# Side-chain changes in a nanobody against a bacterial four-helix bundle protein

The target, a bacterial four-helix bundle protein: MKRQSDENNPVLTKSYDFALKIIEVYKILSDNKEYVLSKQVLRSGTSIGANVEEGIGGHTLRDFAAKFSIAYKEARESKYWLRLLRDSNYLKPEIANTRINDCEELIRLIGAILRTTKQKIADEEKKKNTKNTE

The starting nanobody (both chains are numbered sequentially): QVQLAESGGGLVQAGGSLRLSCAASGRTDGILEMGWFRQAPGKERDFVAGIDVIAGSTYYADSVKGRFTITRDNYKNTLYLQMDSLKPEDTAVYYCKGSIFDADTIRFYDVWGQGTLVTVSS

Structure prediction before any mutation:
């Protein structure tokens, strides 16, 4: 297990680690001459962390929410590809199920962050509307 | 504006057990992850065990696997570390850590407790 450092952002850590594991899946599939679905899962699985990085690098709550929404969609797409690869026998169930679980953890983590973020956006909209009607 | 308070440290003989507690208070709805770290005199602070508060997944340093168990009481917002089969090498100050997302400031940050001393005598 990777030693936790002074990192203060678990979504960065988990999404990066997932991207590395997806690269491993891609290599397995490429070695077995699967070149189509493997590229799909590579793109979506590595895009989760890329969008998380972009969101953290942004300066507004709406930009953060937009980037994390993309990351959430990519995580759900990655889960879909992993399920297809498992159920089509391109990827052994023990490997695929572990990656699906990792992906579900990311979906839950990013979803929780998005829920908090969207609630804050909604509260700011409500505060503006209350001021306008006073 | 999360505060963490550890308790349960003390002196114990090798082979014994202790249970550490870490009570979280304040704005706890942003907690994403919690964990235990330890620092022996003259050494760096080392990871011991962690829990993803959202997913429930647990993680352990190799040196404590099978001996330590991390759990969390969601209702009490309290993190526990059950330490069994203690060795003199486990002697350290144990710190509770929380990883926080604050939507008000769009920031991720860590909060640490004050630490609790565990001494394992031979």
């Amino acid at each position: 297990m990777k030693r936790q450092s002074d990192e203060n952002n678990p979504v960065l850590t988990k999404s990066y680690d997932f991207a590395l594991k997806i690269i491993e899946v891609y290599k397995i599939l490429s070695d077995n001459k699967e070149y189509v679905l493997s590229k799909q899962v590579l793109r979506s699985g590595t895009s989760i962390g890329a969008n998380v990085e972009e969101g953290i690098g942004g300066h507004t709550l709406r930009d953060f929410a937009a980037k994390f929404s993309i990351a959430y969609k990519e995580a759900r797409e990655s889960k879909y590809w992993l399920r297809l690869l498992r159920d089509s026998n391109y990827l052994k169930p023990e490997i695929a199920n572990t990656r699906i679980n990792d992906c579900e953890e990311l979906i839950r983590l990013i979803g929780a962050i998005l829920r908090t973020t969207k609630q804050k956006i909604a509260d700011e909209e409500k505060k503006k509307n209350t001021k306008n009607t006073e | 504006q999360v505060q963490l308070a550890e308790s349960g440290g003390g002196l114990v003989q090798a082979g014994g057990s202790l249970r550490l507690s870490c009570a979280a208070s304040g704005r706890t709805d942003g907690i994403l992850e919690m964990g235990w770290f330890r620092q022996a005199p003259g050494k760096e602070r080392d990871f011991v065990a962690g829990i993803d508060v959202i997913a429930g997944s647990t993680y352990y340093a190799d040196s404590v696997k099978g001996r330590f168990t991390i759990t969390r009481d969601n209702y009490k917002n309290t993190l526990y570390l059950q330490m069994d089969s203690l060795k003199p090498e486990d002697t350290a100050v144990y710190y509770c850590k929380g990883s926080i997302f604050d939507a008000d400031t769009i920031r991720f940050y860590d909060v640490w407790g004050q630490g609790t001393l565990v001494t394992v005598s031979s």

All structures and binding effects described here are computed predictions, and none has been measured.

1. Does the binder change F108→L bring stronger predicted binding than the starting design, our first reference? No, predicted binding weakens greatly. In CDR3, F108 nestles among the target's N9, V11, I56, F64 and I113, and with leucine the binder has no reliable placement. Leucine is also hydrophobic, so this mostly nonpolar site probably needs the size or flat shape of the ring. The reference stays.

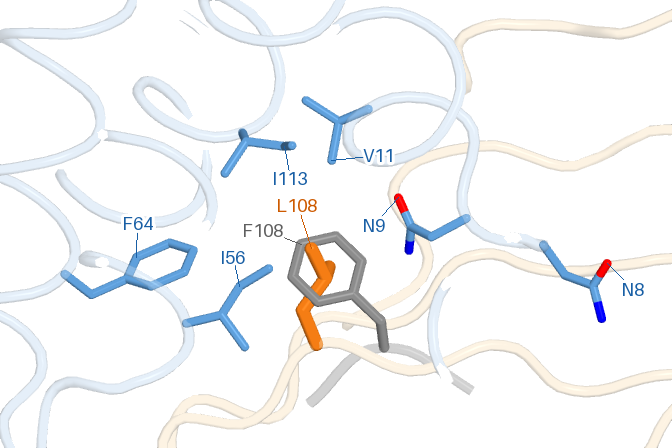
F108→L beside target V11, I56, F64 and I113, with the old side chain gray, the new one orange and target residues blue. Each close-up shows one of several predicted models, with close polar atoms joined by dashes; some don't hold up in repeat predictions, and the text doesn't count them.

2. Is the nanobody predicted to be a worse binder after Y59→F/F101→L/Y109→W? Yes, it is expected to bind worse. In the reference, Y59 in CDR2 hydrogen-bonds to target K14. In CDR3, F101 lies against target F64, I113 and T116, while Y109 only grazes target N8. The variant's position on the target is uncertain. Losing the hydroxyl at 59 or the ring at 101 could be responsible, but neither is tested alone. The changes are dropped.

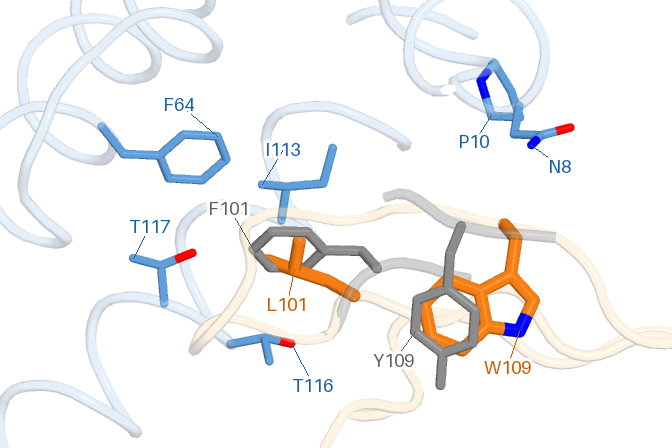
F101→L and Y109→W near target N8, F64, I113 and T116.

3. What consequence does D104→N have for predicted binding? Essentially none. D104 in CDR3 forms a salt bridge with target K120, and asparagine replaces it with a hydrogen bond and close contact to the same lysine. A neutral polar partner apparently serves as well as a charged one. The reference keeps D104.

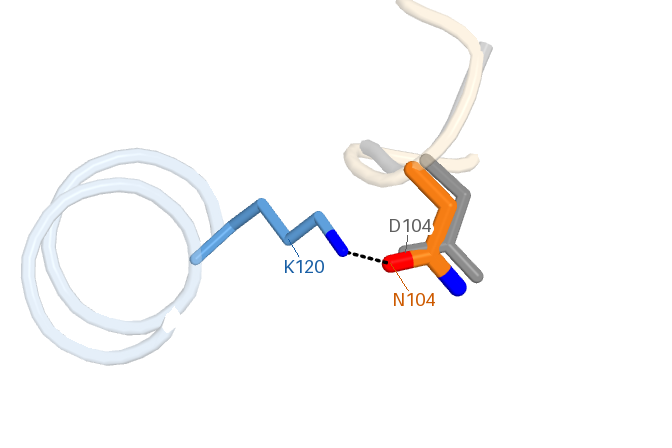
D104→N beside target K120.

4. What's the likely effect of S57→P/R107→S? Likely a gain in binding. S57 in CDR2 hydrogen-bonds to target E105, whereas proline simply rests against it, and the backbone of binder A55 gains a hydrogen bond to target R108. Position 107 in CDR3 has no lasting target contact with either side chain. Proline may favor a useful loop shape, but the credit cannot be divided between the changes. This variant becomes the reference.

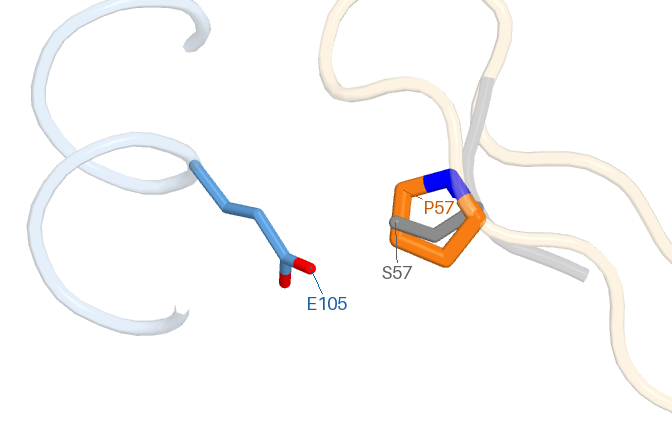
S57→P beside target E105.

5. Is the P57→N/F101→I/F108→H variant predicted to be a stronger binder than the reference? No, much weaker. It gives up the proline next to target E105 and both phenylalanines that meet target F64 and I113, and no dependable bound structure emerges. Histidine is aromatic but smaller and more polar than phenylalanine, so it plausibly suits that hydrophobic surface poorly, though the other changes may contribute. The reference stands.

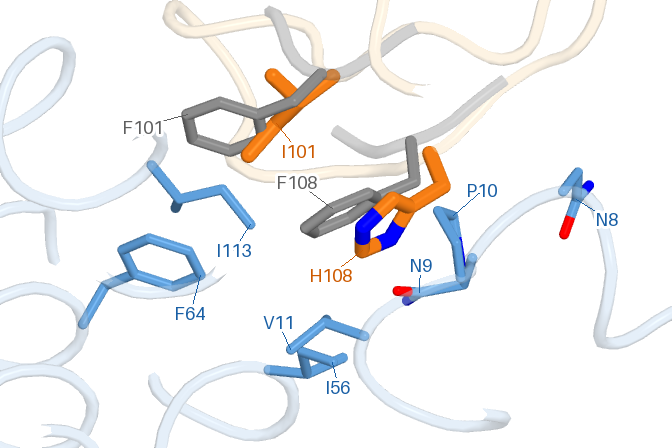
F108→H and F101→I, with the variant laid onto the earlier design's pose, near target V11, I56, F64 and I113.

6. Could you check whether I54→W/Y59→F/F101→I gives the target a stronger predicted partner? No, a far weaker one. I54 in CDR2 sits against target R108, L109 and A112, where tryptophan may be too bulky. The variant also removes the Y59 hydroxyl that bonds to target K14 and the F101 ring beside target F64. The model cannot place it with confidence, so these explanations remain guesses. Nothing is carried forward.

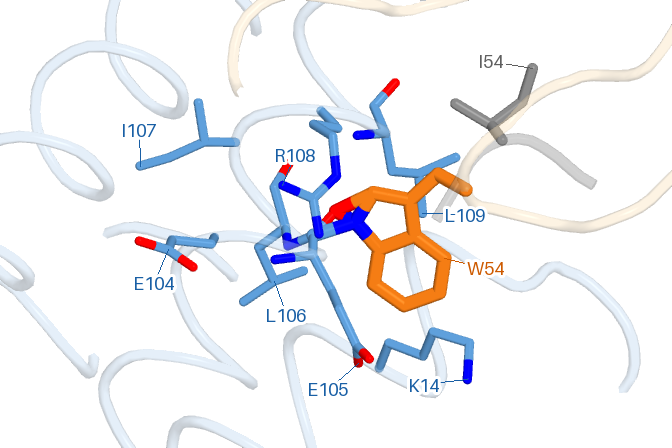
I54→W near target E105, R108 and L109.

7. Does L32→F/S99→P/F108→Y strengthen predicted binding? No, it weakens sharply, and the binder has no trustworthy docked position. L32 in CDR1 fits against target P10, L109 and I113, while S99 in CDR3 just brushes target E7 and P10. Phenylalanine could crowd the first site, proline could distort CDR3, and tyrosine brings a hydroxyl to the largely nonpolar site of F108. Any of these might explain the loss, and the reference is retained.

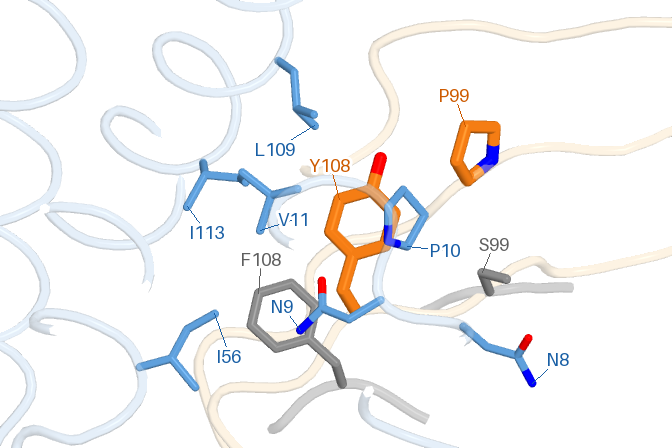
F108→Y and S99→P near target N9, P10, V11, I56 and I113.

8. Is the nanobody predicted to bind worse after D52→I/P57→T/D110→S? No, it is expected to bind far better. D52 in CDR2 has a salt bridge to target K14 but also lies near the like charge of target E105. Isoleucine makes uncharged contact with both. T57 touches E105 and adds a hydrogen bond to it, and S110 in CDR3 hydrogen-bonds to target N8, which aspartate only touched.

Elsewhere, binder A55 settles against target R108, binder K97 bonds to the backbone of target E7, and binder I54 loses contact with target L109. Relief of the repulsion at E105 may outweigh the lost salt bridge, although no variant isolates D52→I. All three changes enter the reference.

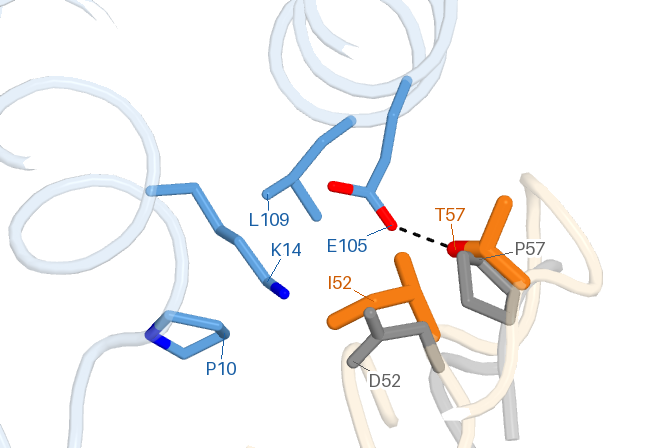
D52→I and P57→T near target P10, K14, E105 and L109.

9. What does A103→V do to predicted binding? It leaves it about the same. Alanine and valine at this CDR3 position both lie against target T116 and K120. There seems to be room for the extra methyl groups, but they reach no new partner. The reference keeps A103.

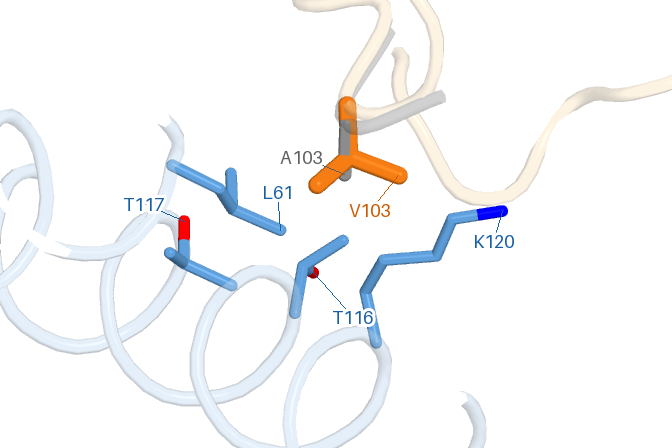
A103→V beside target T116 and K120.

10. What's the likely effect of A55→K/T57→Y? Likely a large loss in binding. In CDR2, A55 sits against target E105 and R108, but lysine only skims R108. Tyrosine touches both residues yet lacks threonine's hydrogen bond to E105.

The interface also shifts. Binder L32 leaves target P10 and L109, and binder I52 picks up L109. Binder E33 trades P10 for a salt bridge with target K14, which brings it near the like charge of E105. The larger side chains probably displace the binder, and the new contacts do not appear to compensate. Both changes are rejected.

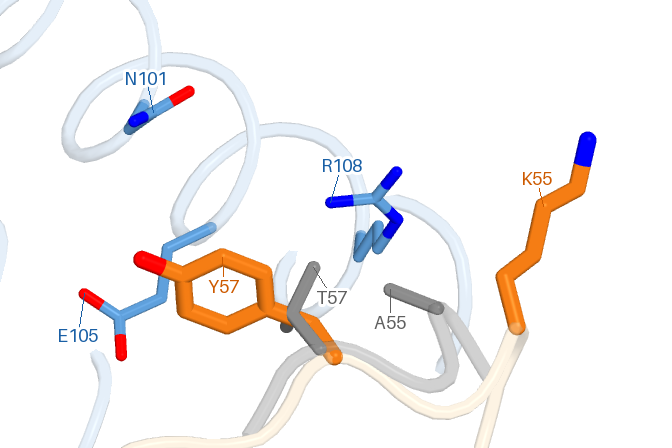
T57→Y and A55→K, with the old binder laid onto the new pose, near target N101, E105 and R108.

11. Is the T57→S variant a stronger predicted binder than the reference? No, about equivalent. Serine keeps the hydrogen bond to target E105 and loses threonine's additional close contact, so the methyl group seems to matter little. T57 stays.

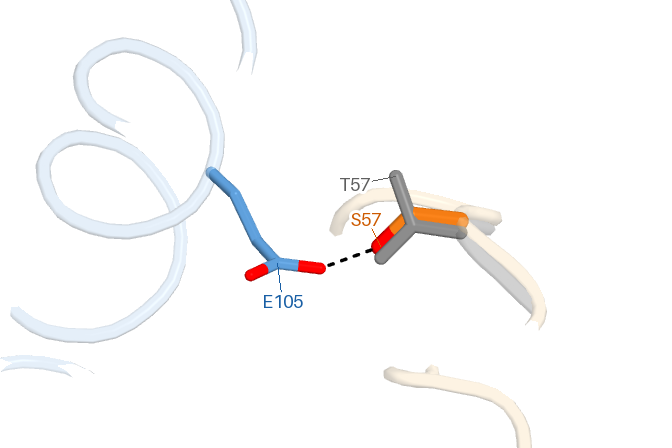
T57→S beside target E105.

12. Could you check whether E33→M/F108→I/Y109→T gives the target a stronger partner in the model? No, a much weaker one. In CDR1, methionine touches target P10 just as E33 does, while T109 gives up tyrosine's faint contact with target N8. I108 reaches only target N9, losing V11, I56, F64 and I113. Binder L32 also leaves target P10, and binder A55 leaves target E105. The emptied hydrophobic site is the likeliest cause, in keeping with F108→L. The reference is unchanged.

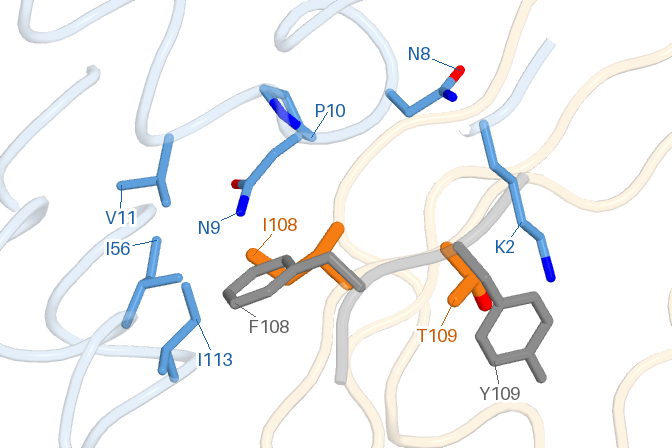
F108→I and Y109→T near target N8, N9, V11, I56 and I113.

13. Does I54→P bring stronger predicted binding than the reference? Yes, stronger binding is predicted. Isoleucine here touches target R108 and A112, and proline keeps both while regaining L109. Its compact ring may sit more closely against this helix, and it may also steady CDR2. As the only change, it earns the credit, and the variant becomes the reference.

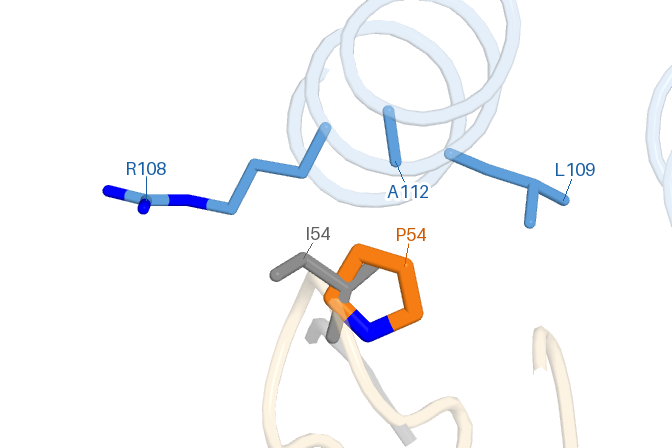
I54→P beside target R108, L109 and A112.

14. Is the nanobody a worse predicted binder after S110→K? No, it is expected to bind about the same. Serine's hydrogen bond to target N8 gives way to simple contact from lysine. This suggests that the bond is dispensable and that the position tolerates a long, charged side chain. S110 is kept.

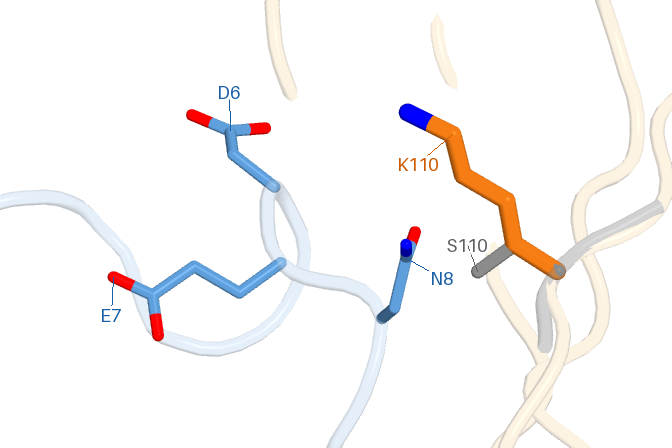
S110→K near target D6, E7 and N8.

15. What consequence does P54→L/K97→D/F101→D have for predicted binding? It becomes much weaker, with no convincing bound arrangement. Leucine removes proline's fit against target R108, L109 and A112. K97 in CDR3 forms a salt bridge and a backbone hydrogen bond with target E7, where aspartate would present a like charge. F101→D puts another charge by the nonpolar target F64 and I113. Each could plausibly hurt, and none is kept.

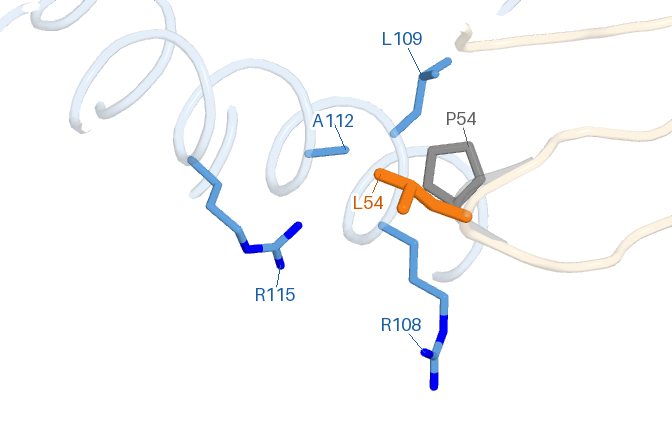
P54→L, with the variant laid onto the earlier design's pose, near target R108, L109, A112 and R115.

The best design overall is the variant from question 13, which differs from the start by D52→I/I54→P/S57→T/R107→S/D110→S. It has a confidently modelled interface and is predicted to bind far better than the starting nanobody.

Its sequence is: QVQLAESGGGLVQAGGSLRLSCAASGRTDGILEMGWFRQAPGKERDFVAGIIVPAGTTYYADSVKGRFTITRDNYKNTLYLQMDSLKPEDTAVYYCKGSIFDADTISFYSVWGQGTLVTVSS

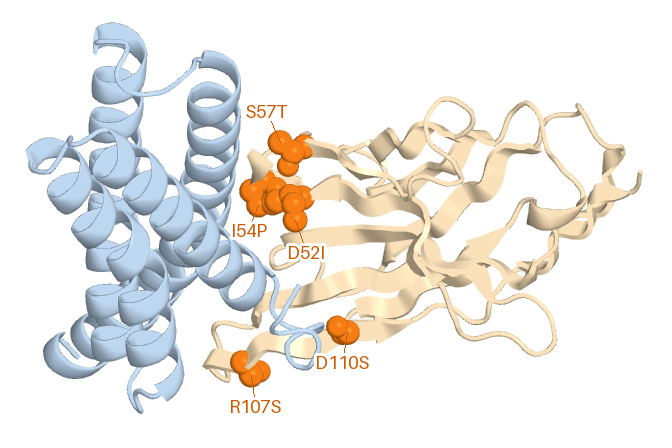
The whole final complex, with the target pale blue, the binder pale orange and the side chains that differ from the start as orange spheres.

The predictions favor a binder that covers the target's hydrophobic surface around V11, I56, F64 and I113. Phenylalanine at binder position 108 has the clearest support. F101 also looks worth keeping, although it is only ever replaced alongside other changes. Binder L32 extends this coverage to target P10 and L109, and binder I106 to target T60, L61 and F64.

Along the target helix from E105 to A112, the predictions favor compact CDR2 side chains: proline at 54 and, on evidence from combined changes, isoleucine at 52, alanine at 55 and threonine or serine at 57. Binder K97 complements target E7. There is more freedom at binder positions 103 (alanine or valine), 104 (aspartate or asparagine, facing target K120) and 110 (serine or lysine).

The predictions argue against replacing the CDR3 phenylalanines and, more tentatively, against bulky residues at binder positions 54, 55 and 57 or negative charge close to target E105.